# Mutations in an antibody Fv directed against YabP

The target was sporulation protein YabP from Eubacteriales.

Target sequence (residues unprefixed): MLQESSRPVTAHKLEMQNRNHVDLTGITEVVSFDNKEIELETIEGAVRFAGEDLHVKRLTLEKGEVELEGRICEIIYHESRKEKTAGGVLSRLFG

Starting Fv (heavy chain H:, light chain L:, each numbered sequentially): VH: QITLKESGPTLVKPTQTLTLTCTVSGFSLTYYFVHWIRQPPGKALEWLGVIFLRGNTNYNAAFMSRLTITKDNSKNQVVLTMNNMDPVDTATYYCARTGDESLAFDYWGQGTLVTVSS VL: DIQMTQSPSSLSASVGDRVTITCKASQDISDDLAWYQQKPGKAPKLLIYDATSRETGVPDRFSGSGYGTDFTFTISSLQPEDIATYFCQQYYSSPFTFGQGTKLEIK

Backbone model:
């Protein structure tokens, strides 16, 4: 199993065009989104996008696919102190 | 056949907590998001929030202090809990799912009218 | 929050007429706009998503156009079964918001 859902997910890929369009694969969950920040869980860890006018264009999580648009200023992957599980340690503590 | 159906009380008193259950069929909550939306009589629809595949939520800030959405994938149920009900919360409550092609709502439940009165 | 303003609030037209309804967003929402049909006592039905794309099973007489802030929904030849309220919805950013609706009647 490549993911914690009941269906395998392909490898994680991120393709960005012109800092305003991002195609992603290997996405397992949406953590949060608003027009300044989008956070996703991937099979390779959580990723946070920060910027302006951010929005989710398409979500096909059965296939692990997400499209984002907006002005991308930061893309940050983060690791936990412990191995990531579904929902992560911070998610369970804060909510 | 894809269906969503809202169930729960149709009359609550002010200050009480509303609990509504959306029961889904024909699709899996492990692959599709479910939203709650309401429509006060004679007014525009209001989006309340969404629950994602693994239980994370995004709520309309106007309601987030009173609102909890949870789900049970094995029971095909998504549950709305709204505390401290007020007569202005009288509305038809719908659950709906996000489609495959966009964030638009491709299937809706029939809705349930909840009246809040003293 | 993004405000969605629909026009007109109601209209009356004859079978066979071309009907046009507009929706204006208070800020640029790209093409993240849907149009719904709601008949009395029924749940909304998705007709158009991403401003221009027809949902599966929706008749060709229904169409949408627009990008950014100004959007148009058109029924090319009105049919008796099209009596309903029509409304737009943006899904560009949270909270998702809806137009107030346009009540369509056949005269």
């Amino acid at each position: 199993m490549l993911q914690e859902s009941s269906r395998p997910v392909t490898a994680h890929k991120l393709e960005m065009q012109n800092r305003n369009h991002v195609d992603l694969t290997g996405i397992t969950e949406v953590v949060s989104f608003d027009n300044k920040e989008i956070e996703l869980e991937t099979i390779e860890g959580a990723v946070r996008f920060a910027g302006e006018d951010l929005h989710v264009k398409r979500l096909t999580l059965e296939k692990g696919e997400v499209e984002l648009e907006g002005r991308i200023c930061e893309i940050i992957y983060h690791e936990s102190r412990k191995e990531k599980t579904a929902g992560g340690v911070l998610s369970r503590l804060f909510g | 056949q894809i269906t969503l159906k809202e169930s729960g009380p149709t009359l609550v008193k002010p200050t009480q907590t509303l609990t509504l259950t959306c029961t889904v069929s024909g699709f899996s909550l492990t692959y599709y998001f479910v939203h709650w939306i309401r429509q006060p009589p004679g007014k525009a629809l209001e989006w309340l929030g969404v629950i994602f595949l693994r239980g994370n939520t995004n709520y309309n800030a106007a309601f987030m202090s009173r609102l909890t959405i949870t789900k049970d994938n094995s029971k095909n149920q998504v549950v709305l809990t709204m505390n401290n009900m007020d007569p202005v919360d009288t509305a038809t409550y719908y659950c709906a799912r996000t489609g495959d092609e966009s964030l638009a709502f491709d299937y809706w439940g029939q809705g349930t009218l909840v009246t809040v009165s003293s | 929050d993004i405000q969605m303003t629909q026009s007109p609030s109601s209209l009356s037209a004859s079978v066979g007429d071309r009907v046009t309804i507009t929706c204006k967003a208070s800020q640029d929402i790209s093409d993240d706009l849907a149009w719904y049909q709601q008949k009395p006592g029924k749940a909304p039905k998705l007709l158009i998503y991403d401003a221009t794309s027809r949902e599966t099973g929706v008749p060709d007489r229904f169409s949408g156009s627009g990008y950014g802030t100004d959007f148009t929904f058109t029924i090319s030849s009105l049919q008796p079964e099209d009596i309903a309220t029509y409304f737009c919805q943006q899904y560009y950013s949270s909270p998702f918001t809806f137009g107030q609706g346009t009540k369509l009647e056949i005269k």

The structures and binding effects described here, however plausible, were computed rather than measured.

## H:Y31F/H:E101P

This mutant was predicted to be a far better binder than the starting Fv and became the reference. H:E101 had only grazed R58, whereas proline packed against it and formed a backbone-to-backbone hydrogen bond with L59. H:F31 kept the contact with E62 but lost R7. Proline may have braced CDR-H3 against the target strand, although neither mutation was tested alone.

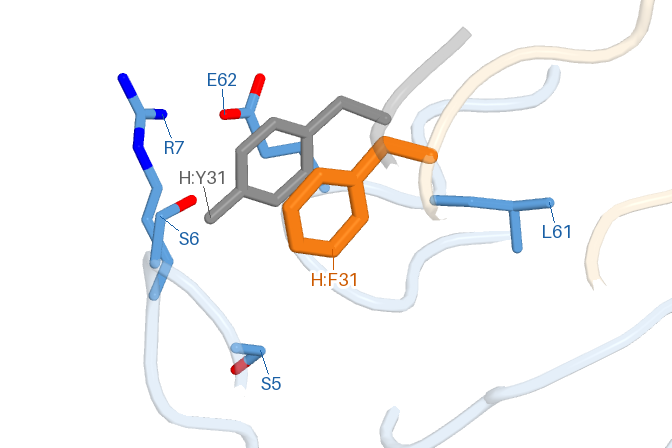
H:Y31F near R7, L61 and E62, with the old side chain gray, the new one orange and target residues blue. Only one of the repeated predictions is pictured each time, with dashes for its possible hydrogen bonds; the text follows the consensus of the predictions, so the two can differ.

## H:N56R/H:P101S/L:D50E

This change severely hurt predicted binding. In the reference, H:N56 had contacted V31, H:P101 had bonded to L59, and L:D50 had formed a salt bridge with R58. The mutant could not be placed reliably, leaving the cause unresolved.

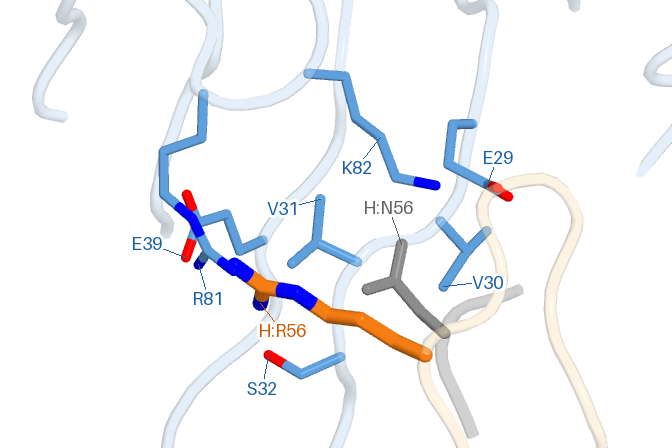
H:N56R, overlaid on the reference pose, near E29, V30, V31 and S32.

## H:D100T

With H:D100T introduced, the computed verdict was improvement, and the mutation was retained. Aspartate had hydrogen-bonded to T60; threonine did so too and added a bond to the L59 backbone. A neutral hydroxyl probably suited this strand, near the acidic E62, better than a carboxylate.

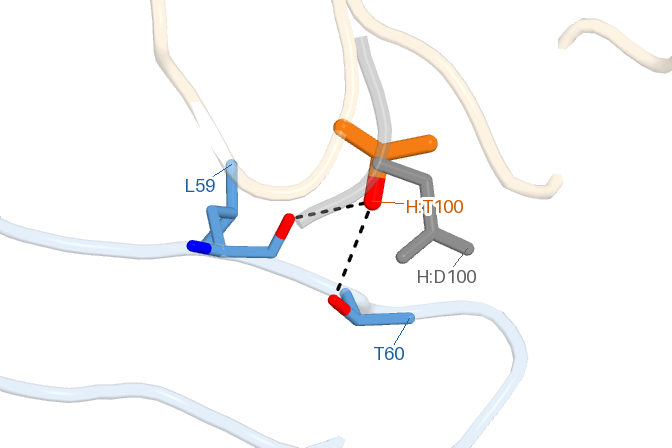
H:D100T beside L59 and T60.

## L:F96W

Modelled engagement of the target waned with L:F96W. The larger CDR-L3 ring packed against F33, which phenylalanine had scarcely reached, but H:F52 lost V30 and H:L53 lost its backbone bond to E29. The extra bulk may have displaced CDR-H2.

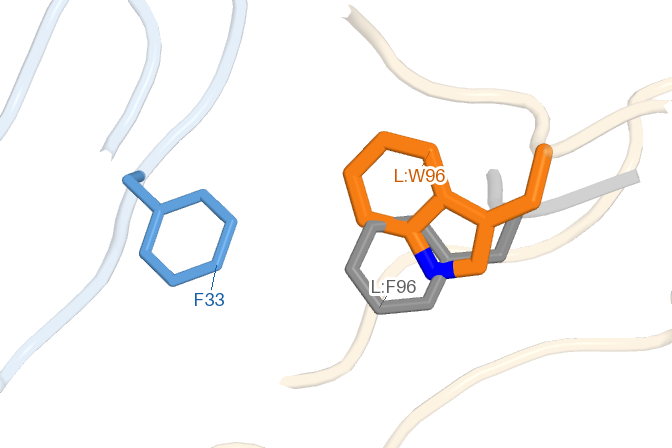
L:F96W beside target F33.

## H:F31Y/H:L53K/H:P101D

This mutant was expected to be a far worse binder. It replaced the leucine lying against E29 and L61 and the proline against R58 with charged residues, and restored a hydroxyl near E62. No dependable structure emerged to distinguish their effects.

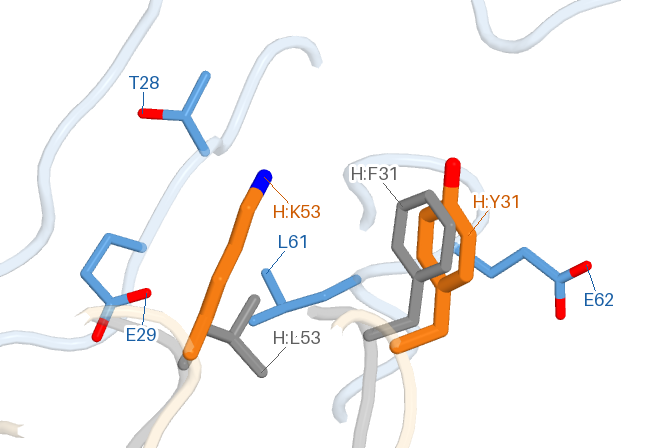
H:L53K and H:F31Y near E29, L61 and E62.

## L:Y92S

The L:Y92S change greatly hurt predicted binding. The CDR-L3 tyrosine had rested against H55, while serine only brushed L54 and H55. A new hydrogen bond from L:D32 to H55 did not compensate, suggesting that this site needed the packing surface of a large side chain.

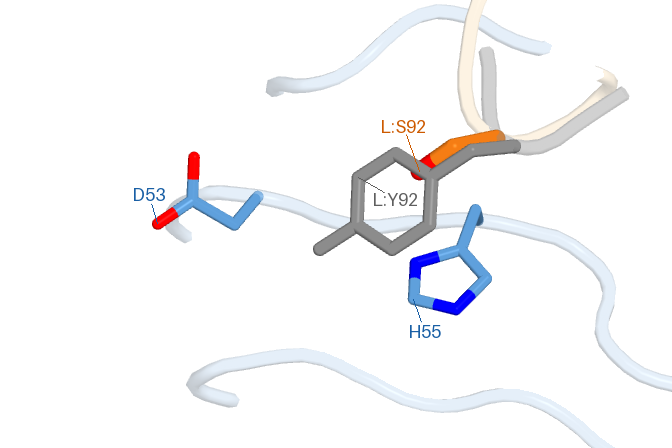
L:Y92S beside D53 and H55.

## H:F52K/H:L53V/H:G99L

When these mutations were introduced, the prediction was severe impairment. H:F52 had covered V30, V31 and F33, H:L53 had contacted E29 and L61, and H:G99 had lain near L59. Lysine on a hydrophobic patch or crowding by leucine could have been responsible, but no reliable pose supported either inference.

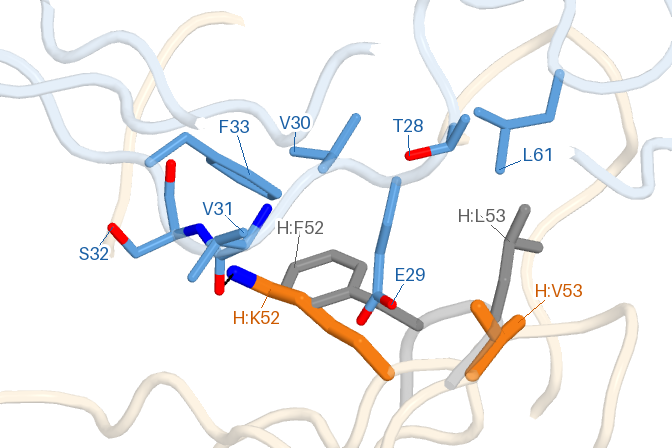
H:F52K and H:L53V near E29, V30, V31, F33 and L61.

## H:R54H/L:D31E/L:Y92K

Predicted engagement by this mutant weakened. Histidine reduced the H:R54 salt bridge with E41 to a hydrogen bond. L:E31 still paired with K57, although L:S30 lost its bond there, and L:K92 kept the H55 contact while gaining a salt bridge with D53. The losses apparently outweighed that gain.

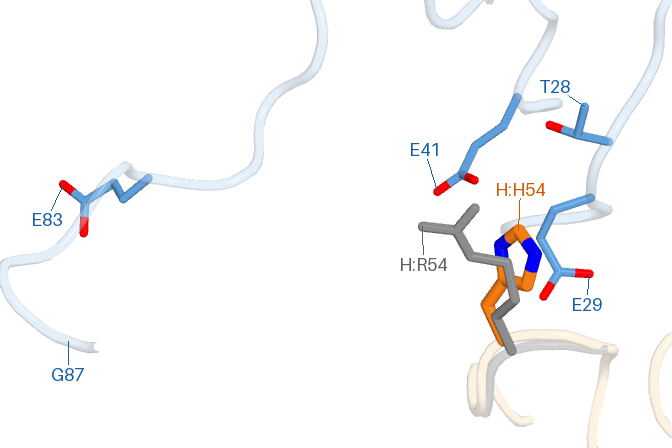
H:R54H near T28, E29 and E41.

## H:T100D/L:F96W

This pair was computed to give a worse binder. Aspartate kept a bond to T60 but surrendered the one to the L59 backbone, while tryptophan again packed against F33. The result agreed with both earlier single mutants.

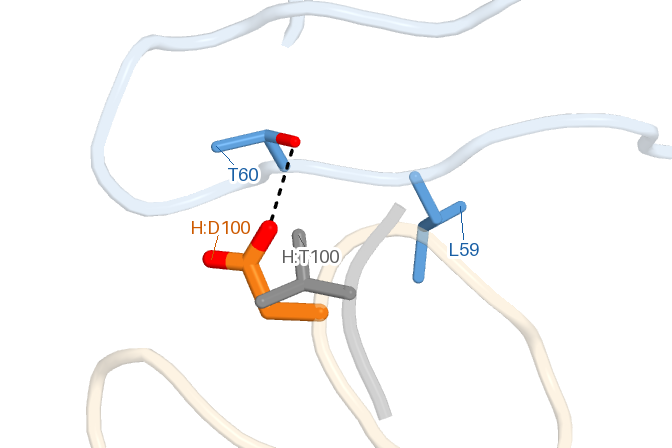
H:T100D beside L59 and T60.

## H:F52R/H:N56S

This change sharply reduced predicted binding. Arginine hydrogen-bonded to the V30 and V31 backbones but lost phenylalanine's packing against V31 and F33, and serine hardly reached V31, where asparagine had rested. Polar bonds seemed a poor substitute for hydrophobic cover.

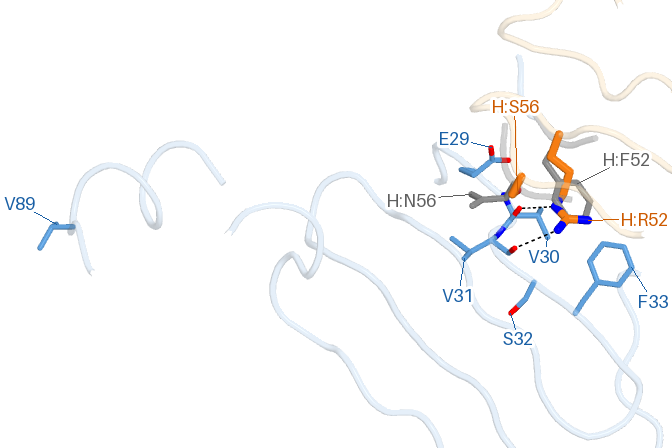
H:F52R and H:N56S near V30, V31, S32 and F33.

## L:D50N

With L:D50N introduced, the computed verdict was essentially no change, and the reference stood. The CDR-L2 salt bridge with R58 disappeared, while H:Y32 gained a hydrogen bond to E62. Either the bridge contributed little or the new bond offset its loss.

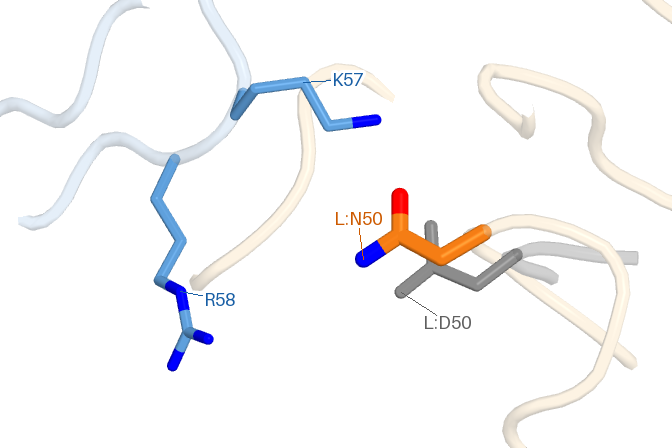
L:D50N beside K57 and R58.

## H:F52L/H:L53G/L:P95S

Modelled engagement intensified in this mutant, which became the reference. H:L52 kept F33 and exchanged V30 and V31 for S32. Glycine gave up the old leucine's contacts with E29 and L61 but bonded backbone to backbone with V30, and H:N56 gained a bond to the V31 backbone. Neither L:P95 nor L:S95 made steady contact. Smaller side chains may have let CDR-H2 settle along the strand, although no mutation was isolated.

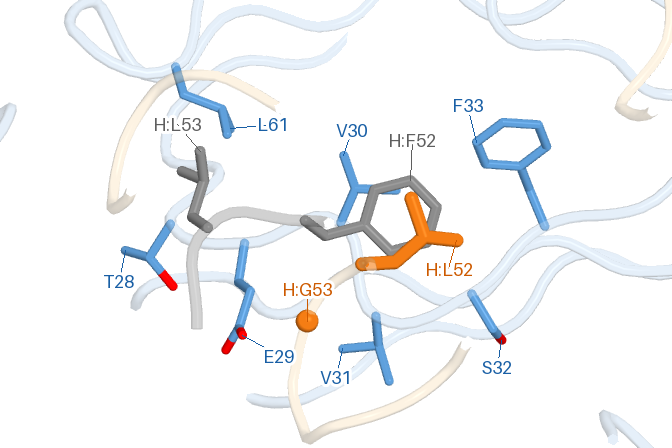
H:F52L and H:L53G near E29, V30, S32, F33 and L61.

## H:G53E/H:P101M

This mutant was predicted to be a worse binder. Glutamate lost glycine's bond to V30 and brought a like charge close to E29. Methionine only skimmed K57 and R58, and both CDR-H3 bonds to L59 vanished. Either disruption could have contributed.

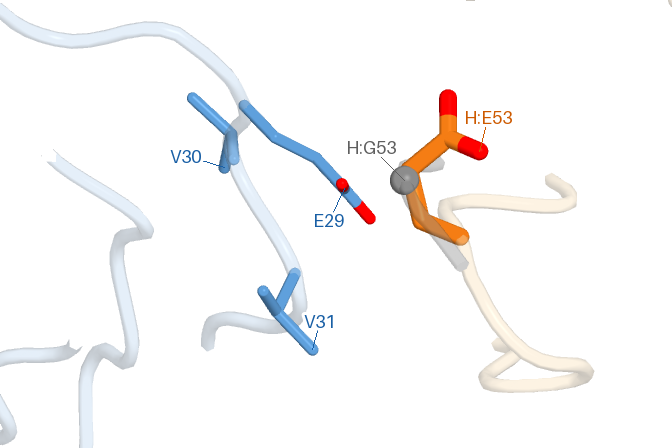
H:G53E beside E29, V30 and V31.

## H:F31D/H:T100D/H:P101E

This change badly hurt computed binding. H:D31 gained a salt bridge with R7 and a bond to S5 but lost phenylalanine's contact with L61. Both aspartates lay near E62, and the bonds to L59 disappeared. Charge repulsion probably compounded the loss of backbone pairing.

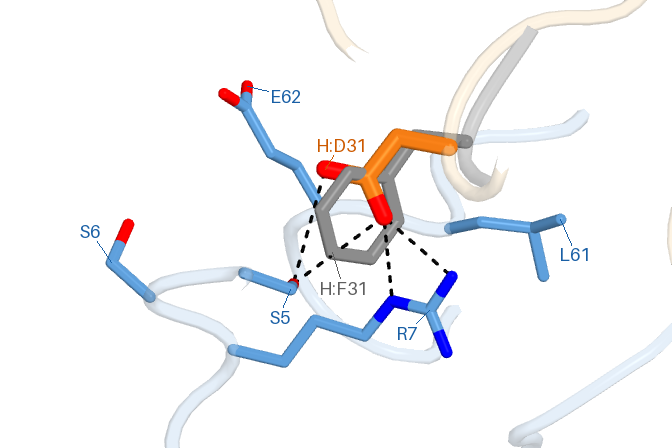
H:F31D near S5, R7, L61 and E62.

## H:P101D/L:Y92G

Once this pair was introduced, the prediction was severe impairment. Packing against R58 and H55 gave way to hydrogen bonds from the new residues' backbones, while the bonds to L59, T60 and V30 were lost. Removing both rings may have loosened the wider interface.

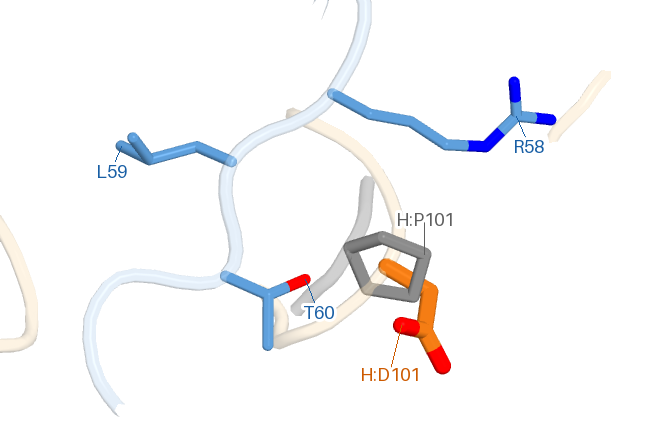
H:P101D beside R58, L59 and T60.

## H:S28A/H:N58S/L:D50S

Predicted engagement by this mutant declined. The serines lost the bond from H:N58 to the F33 backbone and the salt bridge from L:D50 to R58; neither H:S28 nor H:A28 made steady contact. Because L:D50N had been tolerated, H:N58S was the likelier, though unproven, cause.

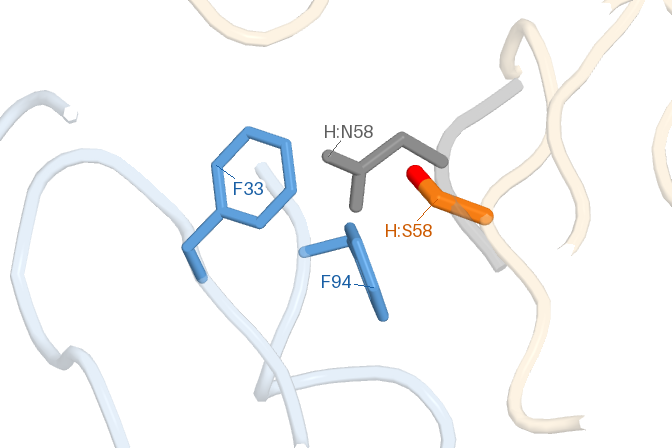
H:N58S near target F33 and F94.

## H:F31D/H:N58Y/H:P101F

This mutant was expected to be a much poorer binder. It replaced three residues that had contacted L61 and E62, the F33 backbone, and R58 and L59, respectively. The modelled complex was too uncertain to show what took their place.

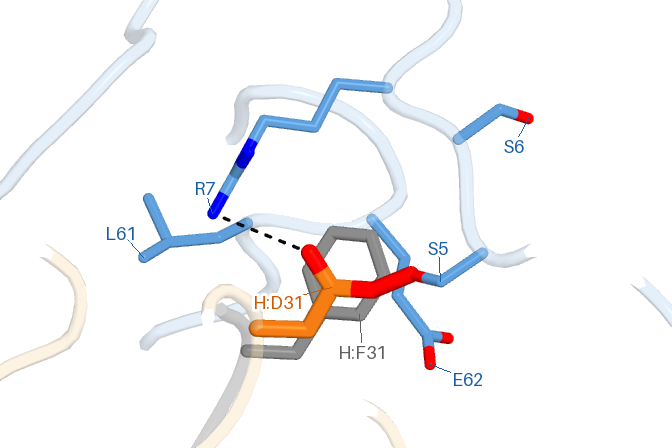
H:F31D near R7, L61 and E62.

## H:T98Q

The H:T98Q change was about neutral for predicted binding and was not retained. Threonine had made no steady contact, and glutamine just reached L59. H:L103 lost its packing there, and H:R54 exchanged its backbone bond to E29 for packing against E41. The contacts did not explain why these shifts mattered so little.

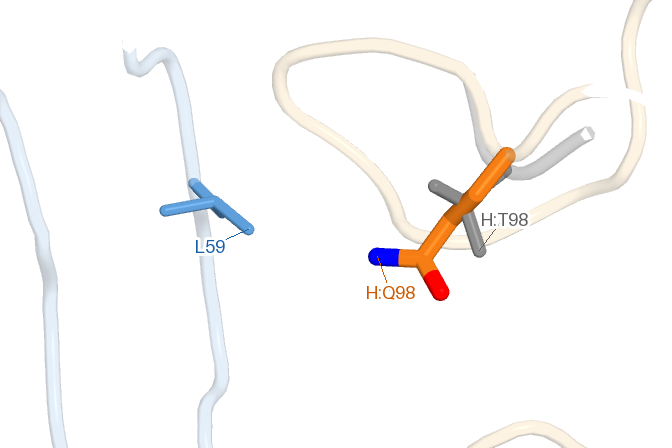
H:T98Q beside L59.

## The resulting design and the target's preferences

The best design carried H:Y31F/H:F52L/H:L53G/H:D100T/H:E101P/L:P95S and was predicted to bind far better than the starting Fv, with a confidently modelled interface.

Final sequence: VH: QITLKESGPTLVKPTQTLTLTCTVSGFSLTFYFVHWIRQPPGKALEWLGVILGRGNTNYNAAFMSRLTITKDNSKNQVVLTMNNMDPVDTATYYCARTGTPSLAFDYWGQGTLVTVSS VL: DIQMTQSPSSLSASVGDRVTITCKASQDISDDLAWYQQKPGKAPKLLIYDATSRETGVPDRFSGSGYGTDFTFTISSLQPEDIATYFCQQYYSSSFTFGQGTKLEIK

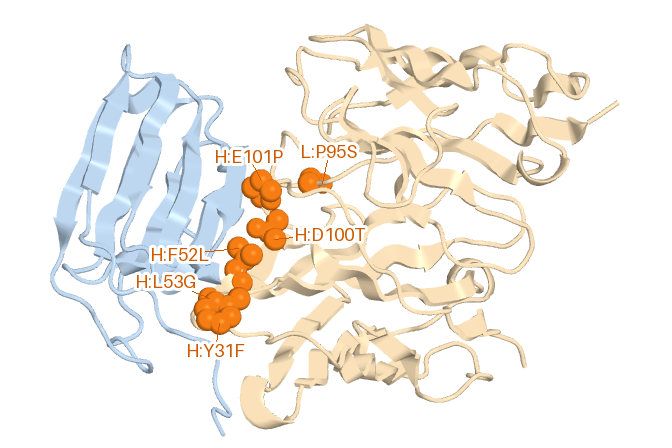
The final complex, with the target pale blue, the binder pale orange and side chains that differ from the start as orange spheres.

The predictions favored a binder that hydrogen-bonded to the backbones of two target strands. Along E29 to F33, they preferred a hydrophobic H:L52 together with a minimal H:G53, supported by the polar H:N56 and H:N58 and by H:R54 paired with E41. Along R58 to E62, they preferred the neutral hydroxyl of H:T100, the rigid H:P101 and the aromatic H:F31. In the light chain, they favored a large side chain such as L:Y92 against H55, while the acidic L:D31 and L:D32 remained paired with K57.

The predictions argued against acidic residues near E29 or E62, positive charge in place of H:L52, tryptophan in place of L:F96, and small replacements for L:Y92. Every mutant that replaced H:P101 also fared worse, although always in company with other mutations.